Designing a minibinder against an EthD domain-containing protein from Halomonas

Target sequence: MIDILVMYPNRDGMTFDEGYYLNHHIPLAMRLLDDYGLKFIRVAKGAEHDSPFYLVTYMGFETKEVFNKAIDEVGSEIFEDISKFTNVEPLIQVGEPVVNDRMP

Starting binder: MERLERLVREISDSVIRAQAKAIVKQLRDNAGDPEMADLLRQGLDMLEQYYPDNEALRVFVAAAREEIARQ

The predicted pose of the binder on its target:
């Protein structure tokens, strides 16, 4: 299992179209990634006005190899859509889970 | 634009490479659009801040900035 964090920094002057993100971008990403072993997706907004990240999207993939293939094949298509909803570039972390306790 | 595509391939991290590849495609598809140019410049600045020690990315960012200025 590989966990992916897509983090949109909370910056002065940032804009973020939540409607587009939830109704267009997320469905686009799910459609493109479904064939590459996407296991889950969870979207959470920063809980405070001064949270370091305005919004974080969590995804799980079956393996790092499958994730790398997905990113190589459809990643740029997903990333080019970002300009449609925000003026910030996300910070992305590929994580290897070491604890999986009480996951929903 | 051919140089930018070559420089993208030199980035070894798959996520960073895909972000760079998307920038190249947007430069090509939106050549001469000043609003897109500003947005892409901001994205390049942020990537450089995120990965200050990635030499392949630094080279790509410099070349992309030059391309934006030419358009």
């Amino acid at each position: 299992m590989i966990d992916i964090l897509v983090m949109y920094p909370n910056r002065d002057g940032m804009t973020f179209d939540e409607g587009y993100y939830l109704n267009h971008h997320i469905p686009l990403a799910m459609r493109l990634l479904d064939d590459y072993g996407l296991k889950f997706i969870r979207v959470a907004k920063g809980a405070e006005h001064d949270s370091p990240f305005y919004l974080v999207t969590y995804m799980g993939f079956e393996t790092k190899e499958v994730f790398n293939k997905a990113i190589d094949e459809v990643g740029s298509e997903i990333f080019e859509d970002i300009s449609k909803f925000t003026n910030v570039e996300p910070l992305i972390q590929v994580g290897e889970p070491v604890v999986n306790d009480r996951m929903p | 634009m051919e140089r930018l595509e070559r420089l993208v391939r030199e980035i070894s991290d798959s996520v960073i490479r895909a972000q760079a590849k998307a920038i190249v495609k947007q430069l090509r598809d939106n050549a001469g659009d000043p609003e897109m140019a500003d947005l892409l410049r901001q994205g390049l600045d942020m990537l450089e801040q995120y990965y200050p020690d990635n030499e392949a990315l630094r080279v790509f960012v410099a070349a992309a900035r030059e391309e934006i200025a030419r358009q």

All structures and effects of substitutions described here are computer predictions, not measurements.

Trial 1. Q: With the starting binder as the reference, what does methionine in place of its Tyr51 do? A: It is predicted to weaken binding greatly. This loop tyrosine only grazes the target's Leu91 and Ile92, yet the variant has no reliably modelled complex. Such faint contacts do not explain the loss.

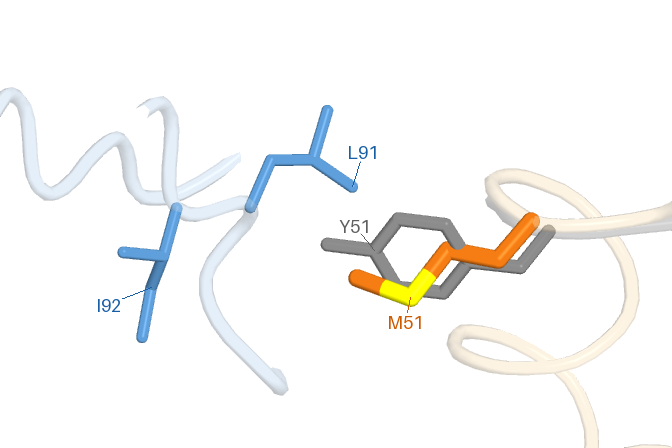
Methionine in place of Tyr51 near the target's Leu91 and Ile92, with the old side chain gray, the new one orange and target residues blue. The close-ups each come from a single predicted structure, whose polar contacts are dashed; the description keeps to bonds found in a majority of the models.

Trial 2. Q: What about asparagine in place of Gln26, in the binder's helix 2? A: Predicted binding is stronger, and this becomes the reference. The shorter amide still touches the target's Glu80 and hydrogen-bonds to its backbone, but gives up a bond to the target's Ser83. The binder's Met36 now meets that serine, perhaps reflecting a closer fit.

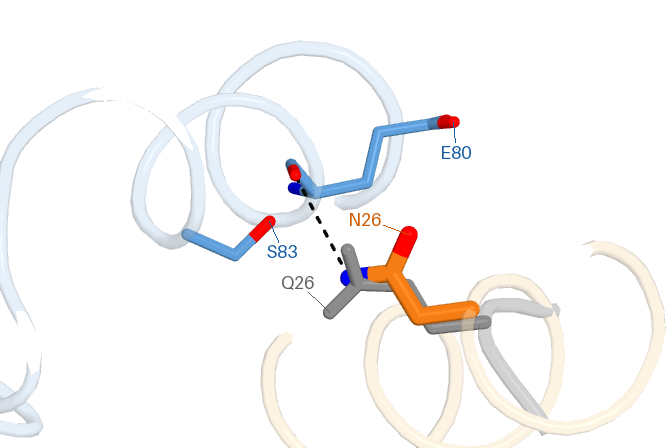
Asparagine in place of Gln26, with the target's Glu80 and Ser83.

Trial 3. Q: How does arginine in place of Leu47, in the binder's helix 3, fare? A: The variant is predicted to bind more weakly. Leucine rests against the target's Glu89, and arginine forms a salt bridge with it. However, the binder's Ser14 and Gln19 lose their hydrogen bonds to the target, so the long, charged side chain may disturb the wider fit.

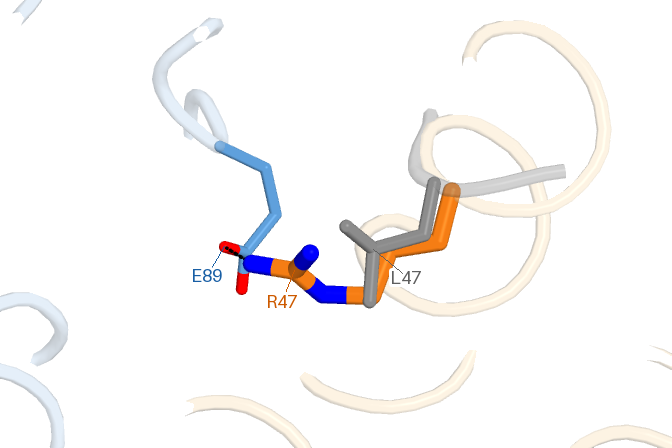
Arginine in place of Leu47, with the target's Glu89.

Trial 4. Q: What follows from serine in place of the binder's Ala22? A: Predicted binding is far weaker, with no dependable arrangement of the partners. This helix 2 alanine nestles against Ser76, Phe79 and Glu80 on a target helix. A hydroxyl probably suits that tight, partly nonpolar spot poorly.

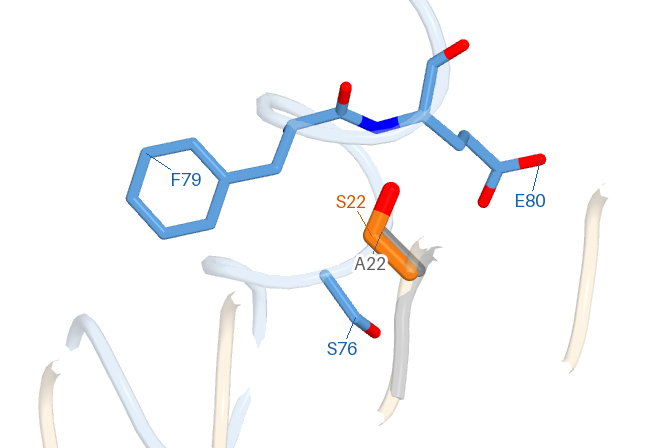
Serine in place of Ala22, overlaid on the earlier design's pose, with the target's Ser76, Phe79 and Glu80.

Trial 5. Q: And phenylalanine in place of Leu39, in the binder's helix 3? A: It is predicted to diminish binding. Leucine touches the target's Asn87, while the ring also reaches Ile82 and Ser83. The binder's Met36 loses Ser83 and its Asn26 loses the backbone bond to the target's Glu80, suggesting that the bulk displaces useful neighbours.

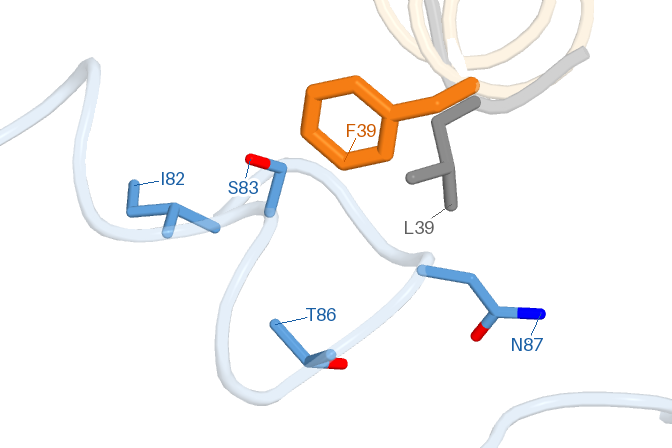
Phenylalanine in place of Leu39, with the target's Ile82, Ser83, Thr86 and Asn87.

Trial 6. Q: What is the effect of tyrosine in place of Lys25, in the binder's helix 2? A: It is predicted to weaken binding sharply, leaving the binder's placement uncertain. Lysine lies along the target's Glu80 and forms a salt bridge with it. A bulky, neutral ring cannot supply that charge pairing, a likely reason for the loss.

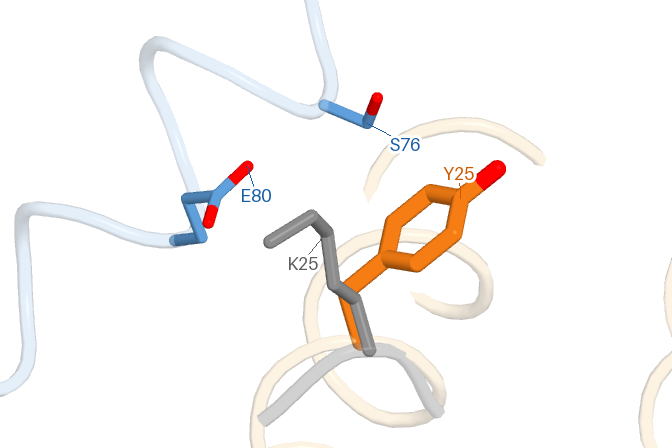
Tyrosine in place of Lys25, overlaid on the earlier design's pose, with the target's Ser76 and Glu80.

Trial 7. Q: What if the binder has both glutamate in place of Ala22 and phenylalanine in place of Lys25? A: It is predicted to bind much more weakly, and no trustworthy complex emerges. Glutamate would crowd alanine's niche and bring negative charge near the target's Glu80, while phenylalanine removes the salt bridge. Either could be responsible.

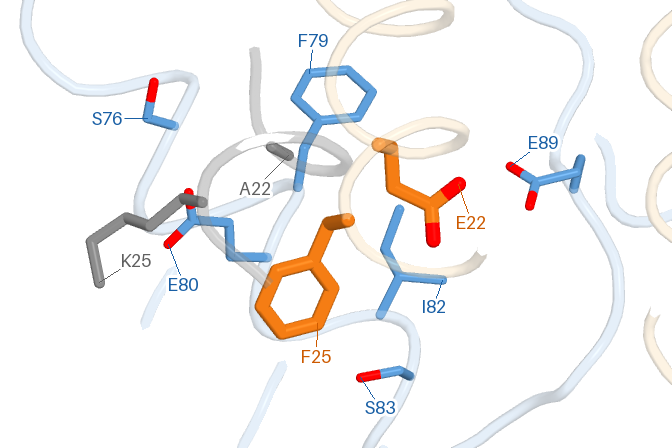
Glutamate in place of Ala22 and phenylalanine in place of Lys25, with the target's Ser76, Phe79, Glu80, Ile82, Ser83 and Glu89.

Trial 8. Q: How does glutamine in place of Met46, in the binder's helix 3, compare? A: It is predicted to boost binding and is carried forward. Methionine touches the target's Pro9, Arg11, Val88 and Glu89. Glutamine loses Pro9 but adds hydrogen bonds to Arg11 and the backbone of Asn87 and Glu89, so an amide seems to suit these polar loops. The binder's Gln42 also gains a bond to the target's Asn87, while its Tyr50 leaves the target's Pro90.

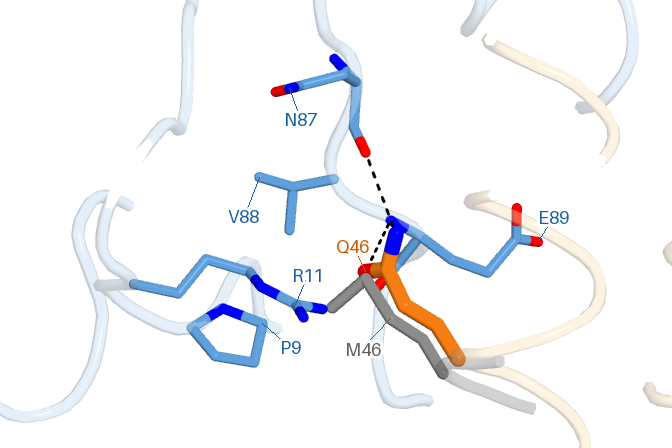
Glutamine in place of Met46, with the target's Pro9, Arg11, Asn87, Val88 and Glu89.

Trial 9. Q: What comes of giving the binder asparagine in place of Ser14 and glutamate in place of Gln49? A: Together they are predicted to strengthen binding, and both join the reference. In helix 2, asparagine keeps serine's hydrogen bond to the target's Asn68 and also reaches Ile71. In helix 3, glutamate turns a glancing contact with the target's Arg11 into a salt bridge. Their separate contributions are unknown.

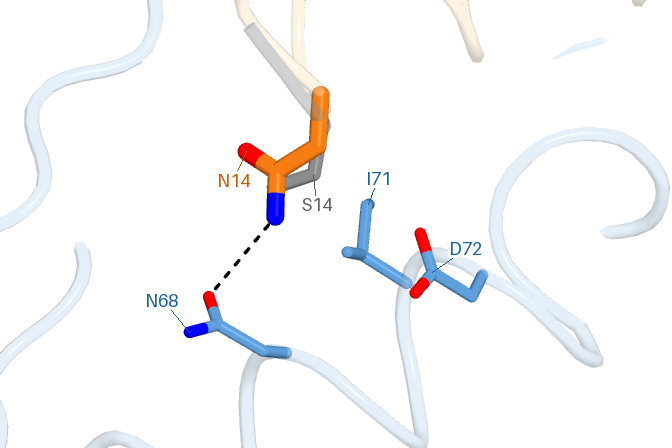
Asparagine in place of Ser14, with the target's Asn68, Ile71 and Asp72.

Trial 10. Q: What does asparagine in place of Gln19, in the binder's helix 2, do? A: Predicted binding is much weaker, and the complex cannot be modelled with confidence. Glutamine lies against the target's Phe79 and Ile92 while hydrogen-bonding to Glu89 and the Pro90 backbone. Asparagine may be too short to span this site.

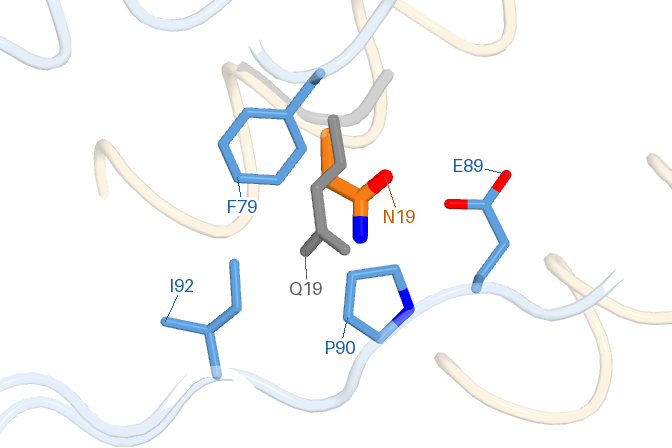
Asparagine in place of Gln19, with the target's Phe79, Glu89, Pro90 and Ile92.

Trial 11. Q: How about glutamate in place of the binder's Ala18? A: It is predicted to weaken binding. This helix 2 alanine fits against the target's Ile71, Gly75 and Phe79; glutamate trades Gly75 for hydrogen bonds to Ser76. Other bonds form nearby, but the binder's Arg17 loses its salt bridge to the target's Asp72, and the binder's Lys21 and Ala22 no longer nestle against that serine. The larger side chain probably shifts the helix.

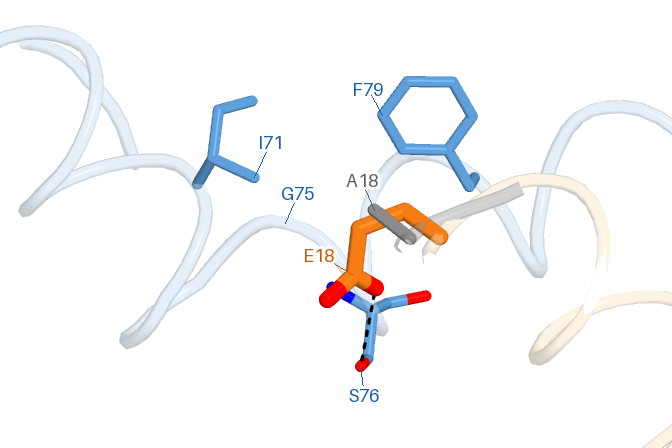
Glutamate in place of Ala18, with the target's Ile71, Gly75, Ser76 and Phe79.

Trial 12. Q: What happens with methionine in place of the binder's Leu47? A: Predicted binding is essentially unchanged, and leucine stays. Both nonpolar side chains lean against the target's Glu89, apparently doing the same job.

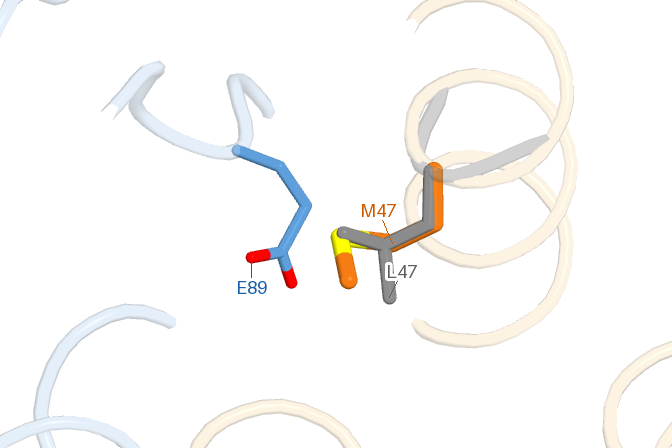
Methionine in place of Leu47, with the target's Glu89.

Trial 13. Q: How does the binder fare with glycine in place of Ala22 and leucine in place of Gln42? A: It is predicted to bind far more weakly, with no convincing docked structure. Glycine removes the methyl group facing the target's Phe79 and may loosen helix 2. Leucine, in helix 3, cannot hydrogen-bond to the target's Asn87. Neither substitution can be singled out.

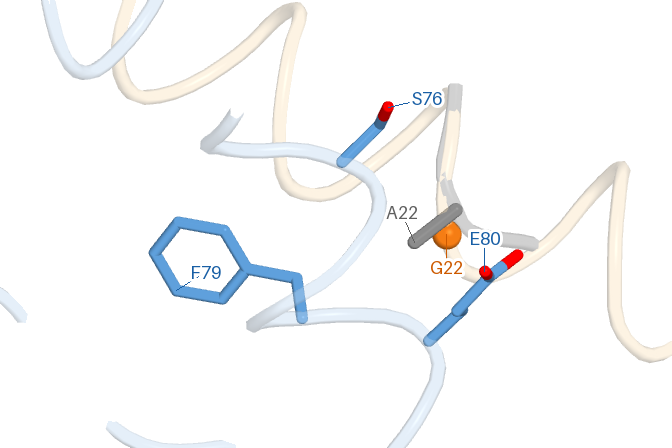
Glycine in place of Ala22, with the target's Ser76, Phe79 and Glu80.

Trial 14. Q: What results from arginine in place of the binder's Glu49? A: Predicted binding is weaker. The salt bridge to the target's Arg11 gives way to neighbouring positive charges. Repulsion likely outweighs the contact that the binder's Tyr50 regains with the target's Pro90.

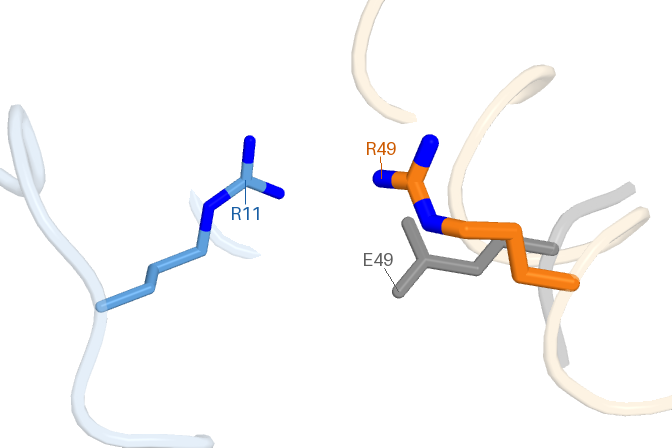
Arginine in place of Glu49, with the target's Arg11.

Trial 15. Q: And histidine in place of Tyr50, in the binder's helix 3? A: Predicted binding holds about steady, so tyrosine remains. Histidine still lies against the target's Glu89 and Leu91, but lacks tyrosine's hydrogen bond to the Glu89 backbone. The binder's Gln19 also loses its bond to the target's Pro90. Ring contact may matter more than these bonds.

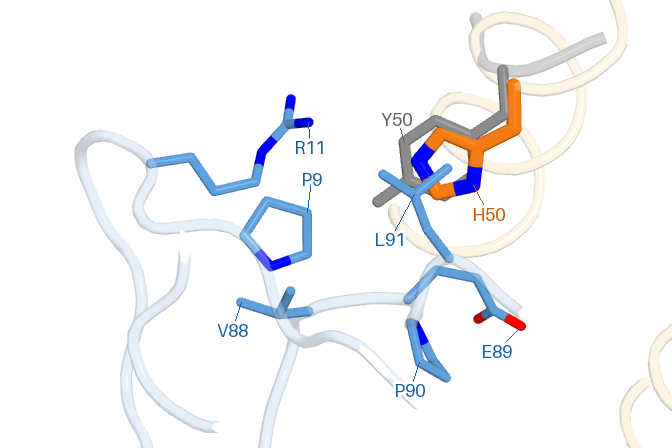
Histidine in place of Tyr50, with the target's Pro9, Arg11, Val88, Glu89, Pro90 and Leu91.

Trial 16. Q: What does asparagine in place of the binder's Leu47 change? A: It is predicted to bind about as well, and the reference stands. Asparagine only brushes the target's Glu89, and the binder's Gln19 loses its hydrogen bonds. Arginine here broke those same bonds, so their loss alone probably does not explain its weaker predicted binding.

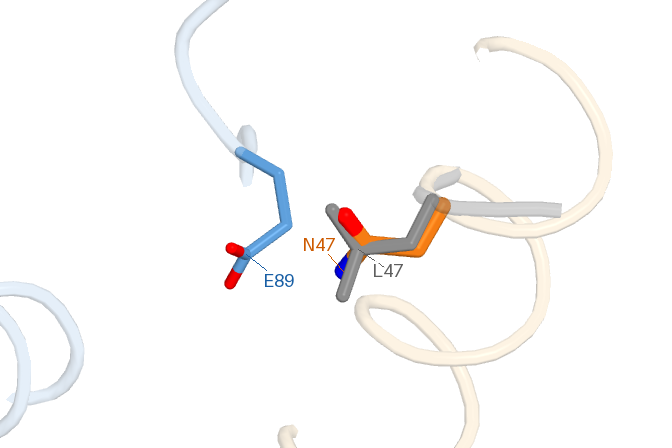
Asparagine in place of Leu47, with the target's Glu89.

Trial 17. Q: What is the effect of histidine in place of the binder's Gln19? A: Predicted binding is about the same, and glutamine is kept. Histidine still touches the target's Phe79 and hydrogen-bonds to Glu89, though it loses Ile92 and Pro90. The binder's Val15 also gains contact with the target's Phe79. Histidine may have the reach that asparagine lacks.

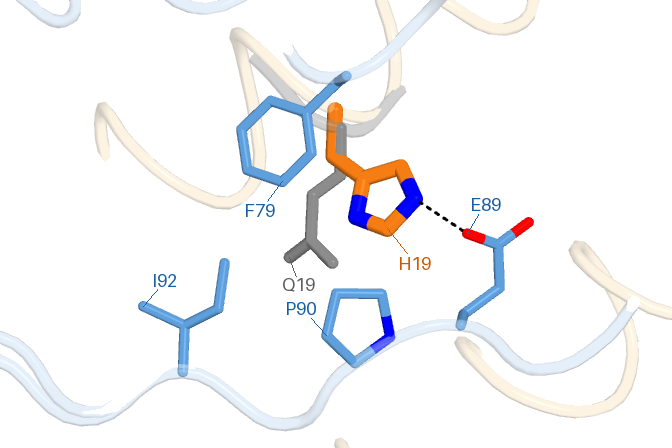
Histidine in place of Gln19, with the target's Phe79, Glu89, Pro90 and Ile92.

The best design is the reference from trial 9, carrying Asn14, Asn26, Gln46 and Glu49. It is predicted to bind far more tightly than the starting binder, with a confidently modelled interface.

Final binder: MERLERLVREISDNVIRAQAKAIVKNLRDNAGDPEMADLLRQGLDQLEEYYPDNEALRVFVAAAREEIARQ

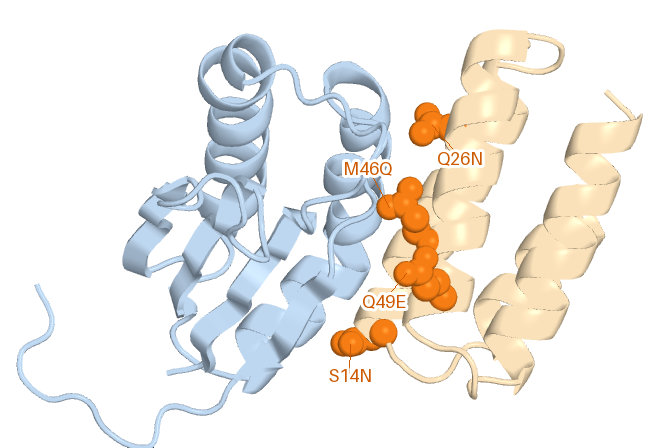
The final complex, with the target pale blue, the binder pale orange and side chains that differ from the start as orange spheres.

Along binder helix 2, the predictions favor alanine at 18 and 22, close against the target helix bearing Phe79, and a polar residue with enough reach at 19, either glutamine or histidine. Binder Lys25 and Asn26 suit the target's Glu80. Binder Asn14, Val15 and Arg17 engage the target's Asn68, Phe67 and Asp72, respectively, though none is tested alone.

Along binder helix 3, the predictions favor glutamine at 46 for the target's loop backbone, glutamate at 49 opposite the target's Arg11, and leucine over phenylalanine at 39. Position 47 tolerates leucine, methionine or asparagine, position 50 accepts tyrosine or histidine, and Tyr51 is best retained. The predictions disfavor larger or polar replacements for the alanines, a shortened side chain at 19, an aromatic ring at 25, and arginine at 47 or 49.